Student: How can a small binder grip a mostly helical surface where nonpolar side chains lie right beside charged ones? That is the problem posed by this site on 2-oxo-4-hydroxy-4-carboxy-5-ureidoimidazoline decarboxylase from Patiria miniata.

The target sequence is: MEYINRLSFDDFIELFGNVIEHGKLVAGAIWARRPFYDAGNIWEAVCEFLDALPLQGKVATLRLYPDLAGKLAKSNRLSEESHQEHRTAGLLALTADETRLLTAMNKKYRERFLFPFIICARQNQKDAILSEMKARMQNTREIELEKSLEEVKKIAWHRIVDLIRNQPEVLTSKY

The starting minibinder, 65 residues long, is: QDFDILYIQAQLAELIKLLIEKSKKLGITDEEAEEMLKKFVNKEFPDQSEELNQFIDEVMDELSQ

Structure prediction before any mutation:
Amino acid sequence: MEYINRLSFDDFIELFGNVIEHGKLVAGAIWARRPFYDAGNIWEAVCEFLDALPLQGKVATLRLYPDLAGKLAKSNRLSEESHQEHRTAGLLALTADETRLLTAMNKKYRERFLFPFIICARQNQKDAILSEMKARMQNTREIELEKSLEEVKKIAWHRIVDLIRNQPEVLTSKY
Amino acid sequence: QDFDILYIQAQLAELIKLLIEKSKKLGITDEEAEEMLKKFVNKEFPDQSEELNQFIDEVMDELSQ
């Protein structure tokens, strides 16, 4: 943690800027909450920032996430973090039928909620993801907003843990 | 890619409040925090930089009594 706590504002934002998708402002905000003692402490700062946003800020945050196995995945334009998350859940090698189903479900979800379907792919396999998508279509918009923010927080947790594991102090340790 | 100005302003307002609240602990003055915020906004949101610089001024003035 000492390395992370010594990062400048700009360097911290470069490291943590995609913990929340396209979230350089979020990274800047959590830099101000230094010092950090572990991954959980960083994650709590992210969660508190998101919870403090007004409704329109919460919705806008969600709208920056890619569609699950959508256009960006098919064109290989996902961020490195999102690409690995898709791979872990088995979303990079869908059959034609699976692609057609997911594309239709993404469209219906966006039409109803006006943000993409978001689920932590690191914690779920393809069949569980499809089942959850169907169940969540039944939620009210208010419930689905809160569920989506919970999933964003779960995604952020895994991204934070990955970043801490790869910090230079770990890579250059003589012990 | 196309960031809504309201999204940027909502997050920026919370960032400004945090930086000013923590400025003593962080070892920076309010003027240094303002400069950091404007440099960041000009770099990351160039198409909205004039409006966001004005927004920073307004929030900083409101926090300063």

Tutor: It has to cover nonpolar surface without stranding polar groups away from water or pushing like charges together. All structures and binding changes here are computed, not measured. Each candidate is compared with the current lead, initially the starting design.

Student: What does L19R do in the binder's first helix?

Tutor: It is predicted to weaken binding greatly. Leu19 rests against the target's Trp31, whereas the arginine variant cannot be placed reliably, so its contacts are unknown. A charged group is probably a poor substitute for leucine against this aromatic surface.

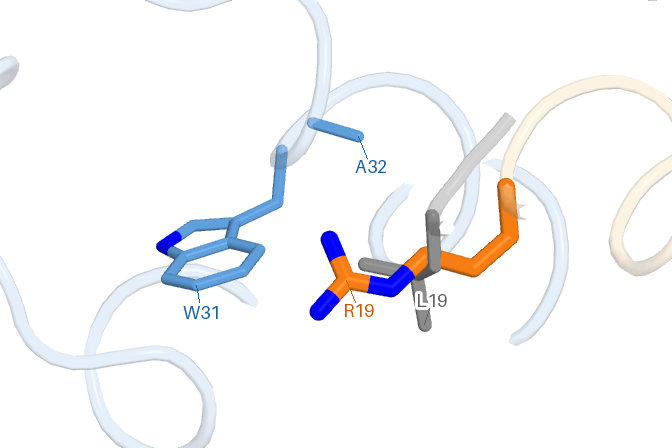
L19R beside target Trp31 and Ala32, with the old side chain gray, the new one orange and target residues blue. Throughout, dashed lines are the polar contacts of just the one model drawn; a bond that most other predictions lack is treated as absent in the text.

Student: And F45L, in a loop of the binder?

Tutor: The modelled interface deteriorates. Phe45 touches the target's Leu25, but leucine finds no lasting contact, and the binder's Leu12 loses its hold on Leu25 too. The ring's reach seems to matter.

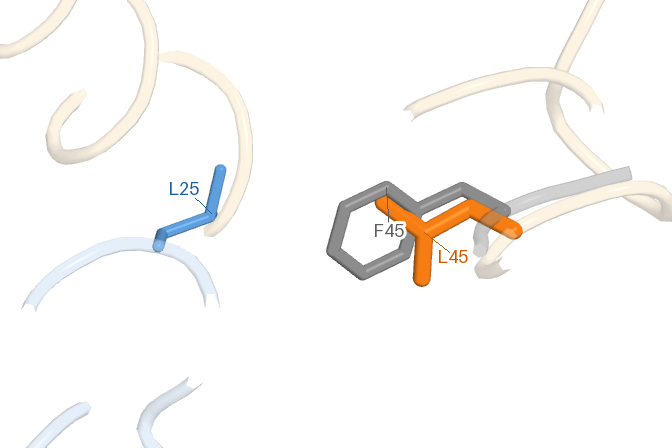
F45L shown with target Leu25.

Student: What about E44F, in the second helix?

Tutor: The calculation disfavors it. Glu44 lies against the target's Lys24 and forms a salt bridge with it, despite the like charge of target Glu14 nearby. Phenylalanine cannot form that bridge, which may explain the result, though the new complex is too uncertain to inspect.

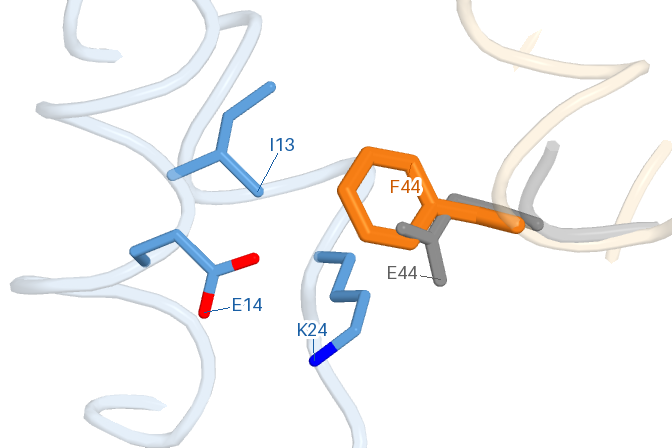
E44F with target Ile13, Glu14 and Lys24.

Student: How does Q1N fare, at the binder's amino terminus?

Tutor: Predicted binding is essentially unchanged. Neither amide keeps in contact with the target. A salt bridge appears between binder Lys43 and target Glu14 without evident benefit, and the mutation is not kept.

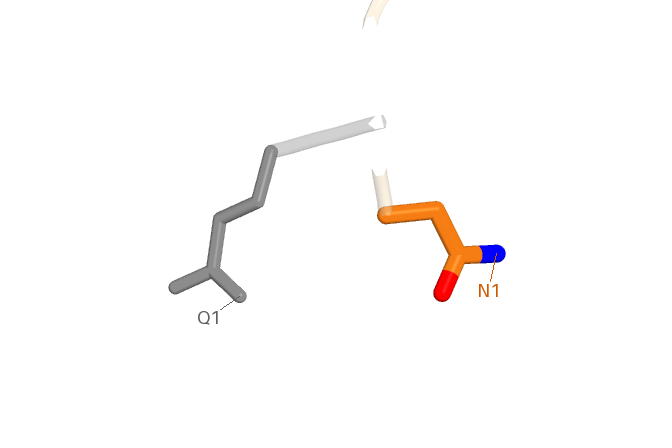
Q1N with the old binder laid onto the new pose and no target residue near enough to draw.

Student: What happens with Q11D, in the first helix?

Tutor: It is predicted to impair binding. Gln11 fits against the target's Leu25 and Leu53 and hydrogen-bonds to its Thr61. No dependable arrangement emerges with aspartate. Being shorter and charged, it plausibly suits those nonpolar neighbors less well.

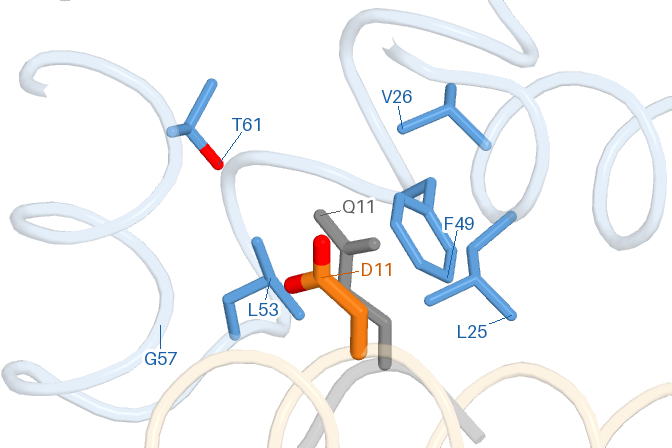
Q11D among target Leu25, Val26, Phe49, Leu53, Gly57 and Thr61.

Student: And K43Y, in the second helix?

Tutor: This candidate is disfavored by the calculation. Lys43 only grazes the target's Glu14, and tyrosine makes no persistent contact. Binder Leu12 also parts from target Leu25, so the cost may be indirect.

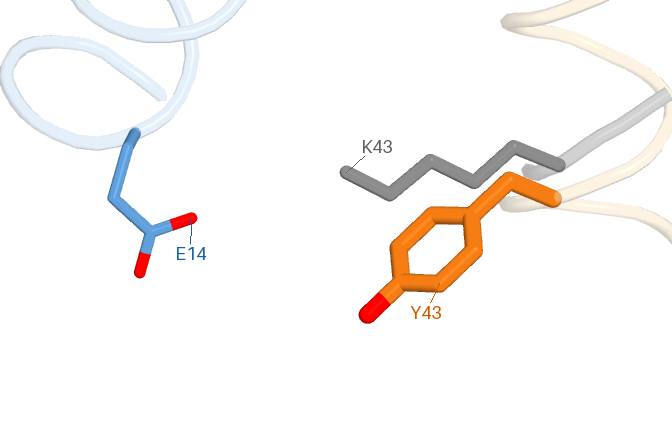
K43Y shown with target Glu14.

Student: What does L15Q do, midway along the first helix?

Tutor: It is predicted to weaken binding. Leu15 covers the target's Gly28 and Ala29. Glutamine keeps those contacts and adds a hydrogen bond to the backbone of target Leu25. Burying an amide means stripping away its water, and that bond probably fails to repay the cost.

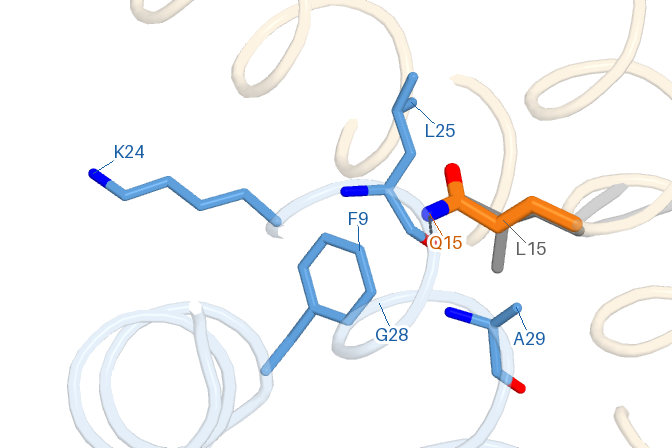
L15Q with target Phe9, Lys24, Leu25, Gly28 and Ala29.

Student: F40Y adds a hydroxyl in the second helix. What follows?

Tutor: Binding is predicted to weaken. Phe40 nestles among the target's Phe9, Ile13, Lys24 and Leu25. The hydroxyl may lack room or a partner there, but the tyrosine variant has no trustworthy placement in which to check that.

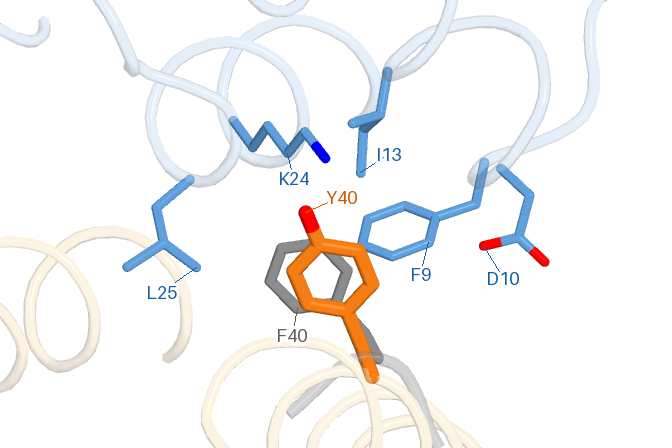
F40Y with target Phe9, Asp10, Ile13, Lys24 and Leu25.

Student: How about F3V, early in the first helix?

Tutor: The calculation disfavors it. Phe3 has no stable target contact in the current lead, and valine merely brushes the target's Leu64. These contacts do not explain the loss.

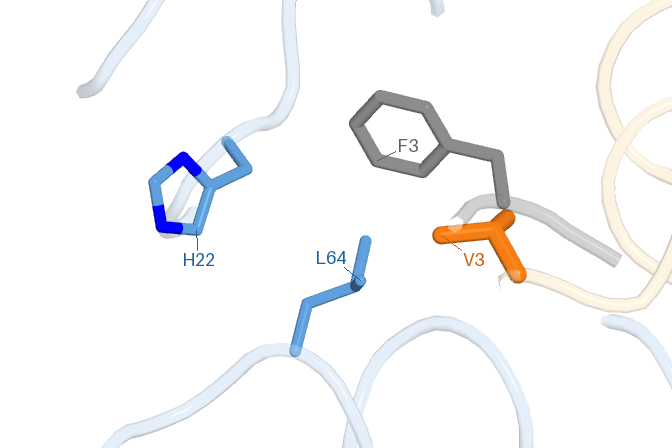
F3V shown with target His22 and Leu64.

Student: Back in the second helix, what does E44W do?

Tutor: The modelled interface deteriorates. Tryptophan lies against the target's Glu14 and Lys24, and binder Lys43 gains a salt bridge to that glutamate. As with phenylalanine, however, the charge that paired with Lys24 is gone, and the new contacts apparently do not make up for it.

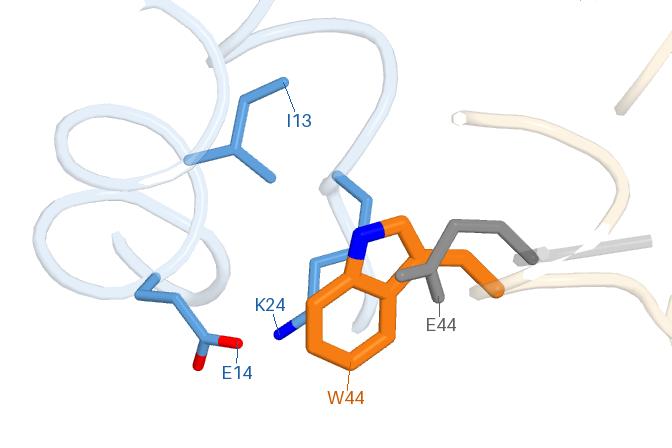
E44W with target Ile13, Glu14 and Lys24.

Student: And L18W, in the first helix?

Tutor: It is predicted to strengthen binding greatly. Leu18 touches the target's Ala29 and Arg33. Tryptophan retains both and extends to Ala45, Glu48 and Phe49 on the target, while binder Leu15 gains contact with target Leu25. The broad indole ring probably covers surface that leucine cannot reach. This candidate becomes the current lead.

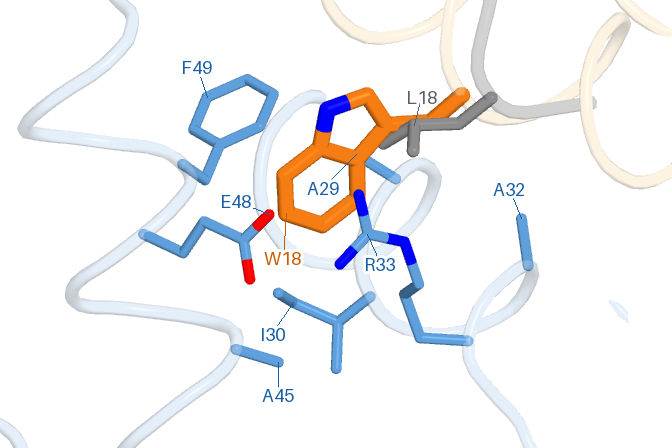
L18W among target Ala29, Ile30, Ala32, Arg33, Ala45, Glu48 and Phe49.

Student: With Trp18 in place, what does L26N do farther along that helix?

Tutor: It is predicted to impair binding. Leu26 leans on the target's Trp31 and Ala32, but asparagine holds neither, suggesting that a nonpolar side chain is needed. Binder Ile8 also loses target Leu25. New contacts from binder Lys22 to target Ala32 and from binder Lys39 to target Asp10, the latter a salt bridge, do not compensate.

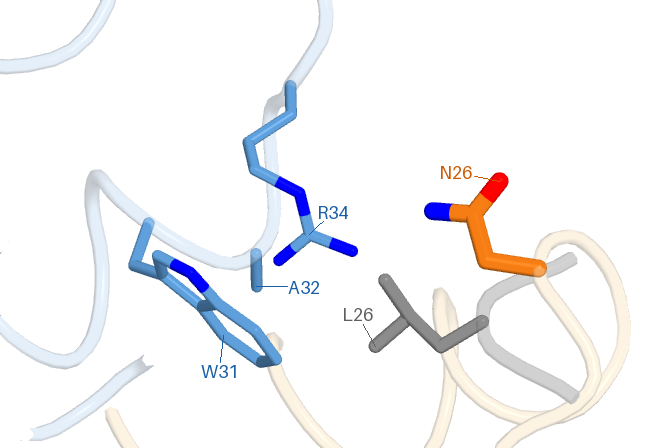
L26N with target Trp31, Ala32 and Arg34.

Student: What about K22N, in the same helix?

Tutor: The modelled interface improves. Lys22 puts a positive charge near the target's Arg33, whereas the shorter, neutral asparagine settles against target Ala32. Binder Lys25 gains a hydrogen bond to the backbone of target Arg34, which binder Leu26 now touches too. Relieving repulsion may let this end of the helix sit more snugly. The current lead is now L18W/K22N.

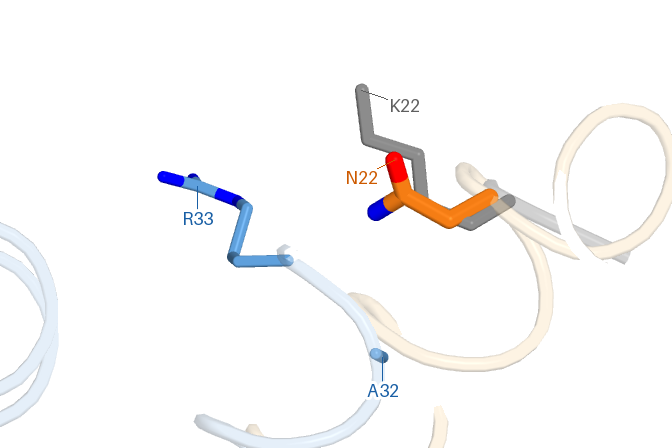
K22N beside target Ala32 and Arg33.

Student: How does E14L fare, at the binder's own Glu14 in the first helix?

Tutor: Predicted binding stays about level. Glutamate touches the target's Phe49 and Ala52, and leucine adds its Leu53, but binder Trp18 loses target Ala45. Gain and loss may cancel, and the current lead keeps glutamate.

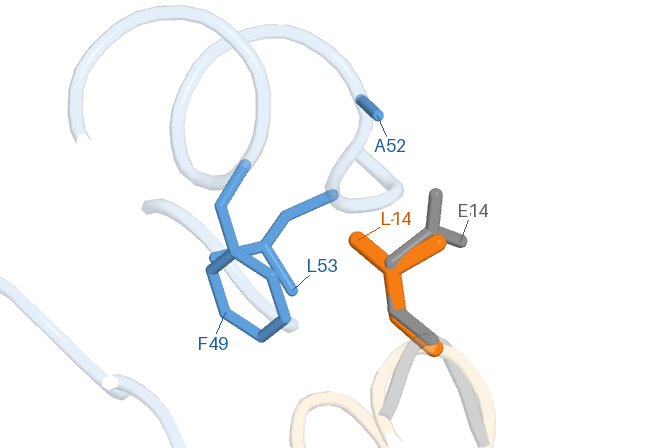
E14L with target Phe49, Ala52 and Leu53.

Student: And A10M, a helical turn earlier?

Tutor: The calculation shows no real preference. Alanine meets the target's Pro54, and methionine also reaches its Gly57. The extra length seems to buy little, so alanine stays.

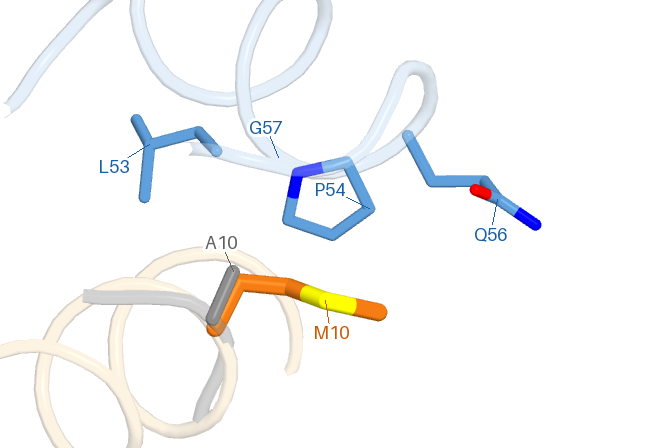
A10M with target Leu53, Pro54, Gln56 and Gly57.

Student: What does Y7L do, another turn back?

Tutor: It leaves predicted binding much the same. Tyr7 lies against the target's Ala60 and Leu64, and leucine keeps both while adding its Thr61. The ring and hydroxyl appear dispensable, but the mutation is not carried forward.

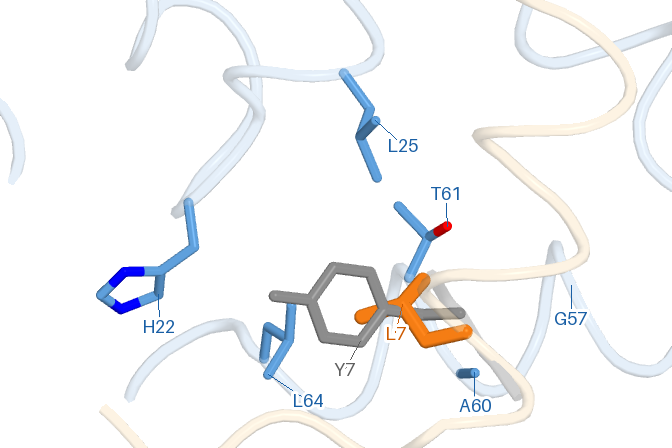
Y7L among target His22, Leu25, Gly57, Ala60, Thr61 and Leu64.

Student: What happens with E14Y in the binder?

Tutor: It is disfavored by the calculation. Tyrosine preserves the contacts with target Phe49 and Ala52 and hydrogen-bonds to the backbone of Ala52. Binder Trp18 loses target Ala45, but that also happens with leucine at no net cost. The ring may be harder to accommodate, though the contacts leave the cause unclear.

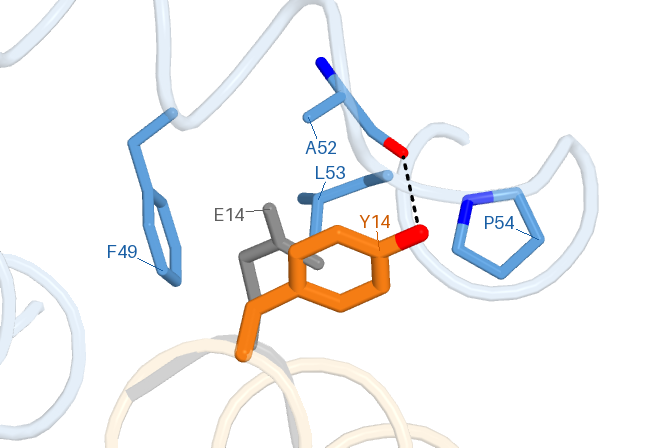
E14Y with target Phe49, Ala52, Leu53 and Pro54.

Student: And E44R, in the second helix?

Tutor: The modelled interface deteriorates sharply. Arginine forms a salt bridge with the target's Glu14, but replaces attraction to target Lys24 with a like charge beside it. Binder Ile8 loses target Leu25, while binder Tyr7 gains a hydrogen bond to the backbone of target His22. Together with the aromatic replacements, this suggests that pairing with Lys24 is what counts here.

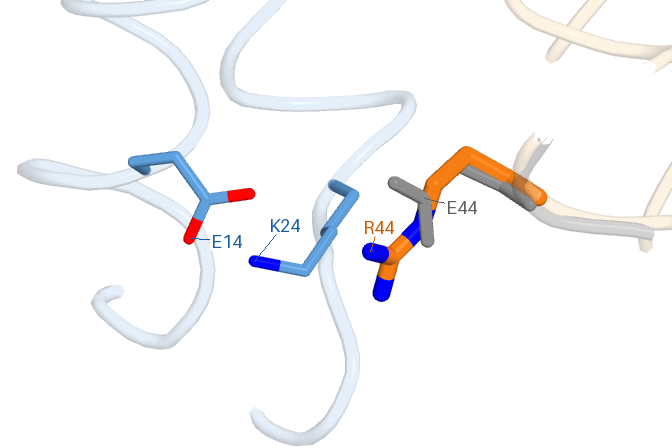
E44R beside target Glu14 and Lys24.

Student: What does Q11M do, in the first helix?

Tutor: It is predicted to weaken binding. Methionine matches glutamine's contacts in the current lead with target Leu25, Phe49 and Leu53, but loses the hydrogen bond to target Thr61. Binder Ile8 also slips off Leu25. Since aspartate is disfavored too, this position seems to need both glutamine's length and its neutral polar tip.

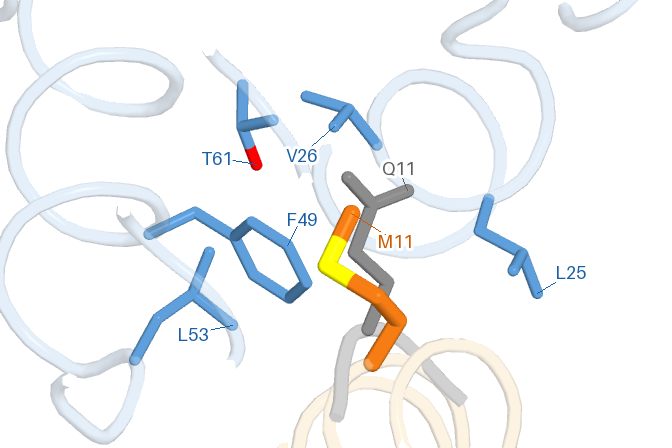
Q11M among target Leu25, Val26, Phe49, Leu53 and Thr61.

Student: Which design comes out best overall?

Tutor: It is L18W/K22N, which is predicted to bind far better than the starting design and has a confidently modelled interface.

Its sequence is: QDFDILYIQAQLAELIKWLIENSKKLGITDEEAEEMLKKFVNKEFPDQSEELNQFIDEVMDELSQ

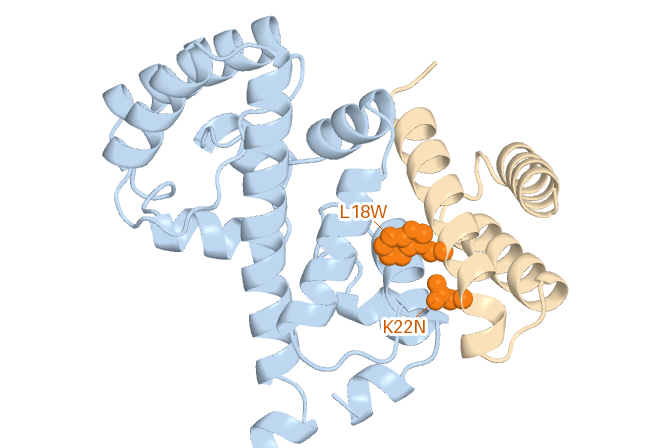
The whole final complex, with the target pale blue, the binder pale orange and the L18W/K22N side chains as orange spheres.

Student: So what does this target want from a binder?

Tutor: The predictions favor a largely nonpolar face. On the binder's first helix, that means Leu15 over target Leu25, Gly28 and Ala29, Leu19 and Leu26 against target Trp31, and a broad Trp18 reaching from target Ala29 to Phe49. Binder Phe40 belongs against target Phe9 and Ile13, and binder Phe45 against target Leu25.

They also favor well-placed polar residues in the binder: Gln11 hydrogen-bonding to target Thr61, acidic Glu44 pairing with target Lys24, and neutral Asn22 near target Arg33. Binder positions 7, 10 and 14 tolerate the aliphatic replacements tried, without gain.

The calculation argues against adding polar groups to the nonpolar contacts, shrinking the binder's Phe3 or Phe45, putting tyrosine at its positions 14 or 43, and setting positive charge beside target Lys24 or Arg33. An added hydrogen bond or salt bridge is not by itself enough to improve predicted binding, so it has to be weighed against what the mutation takes away.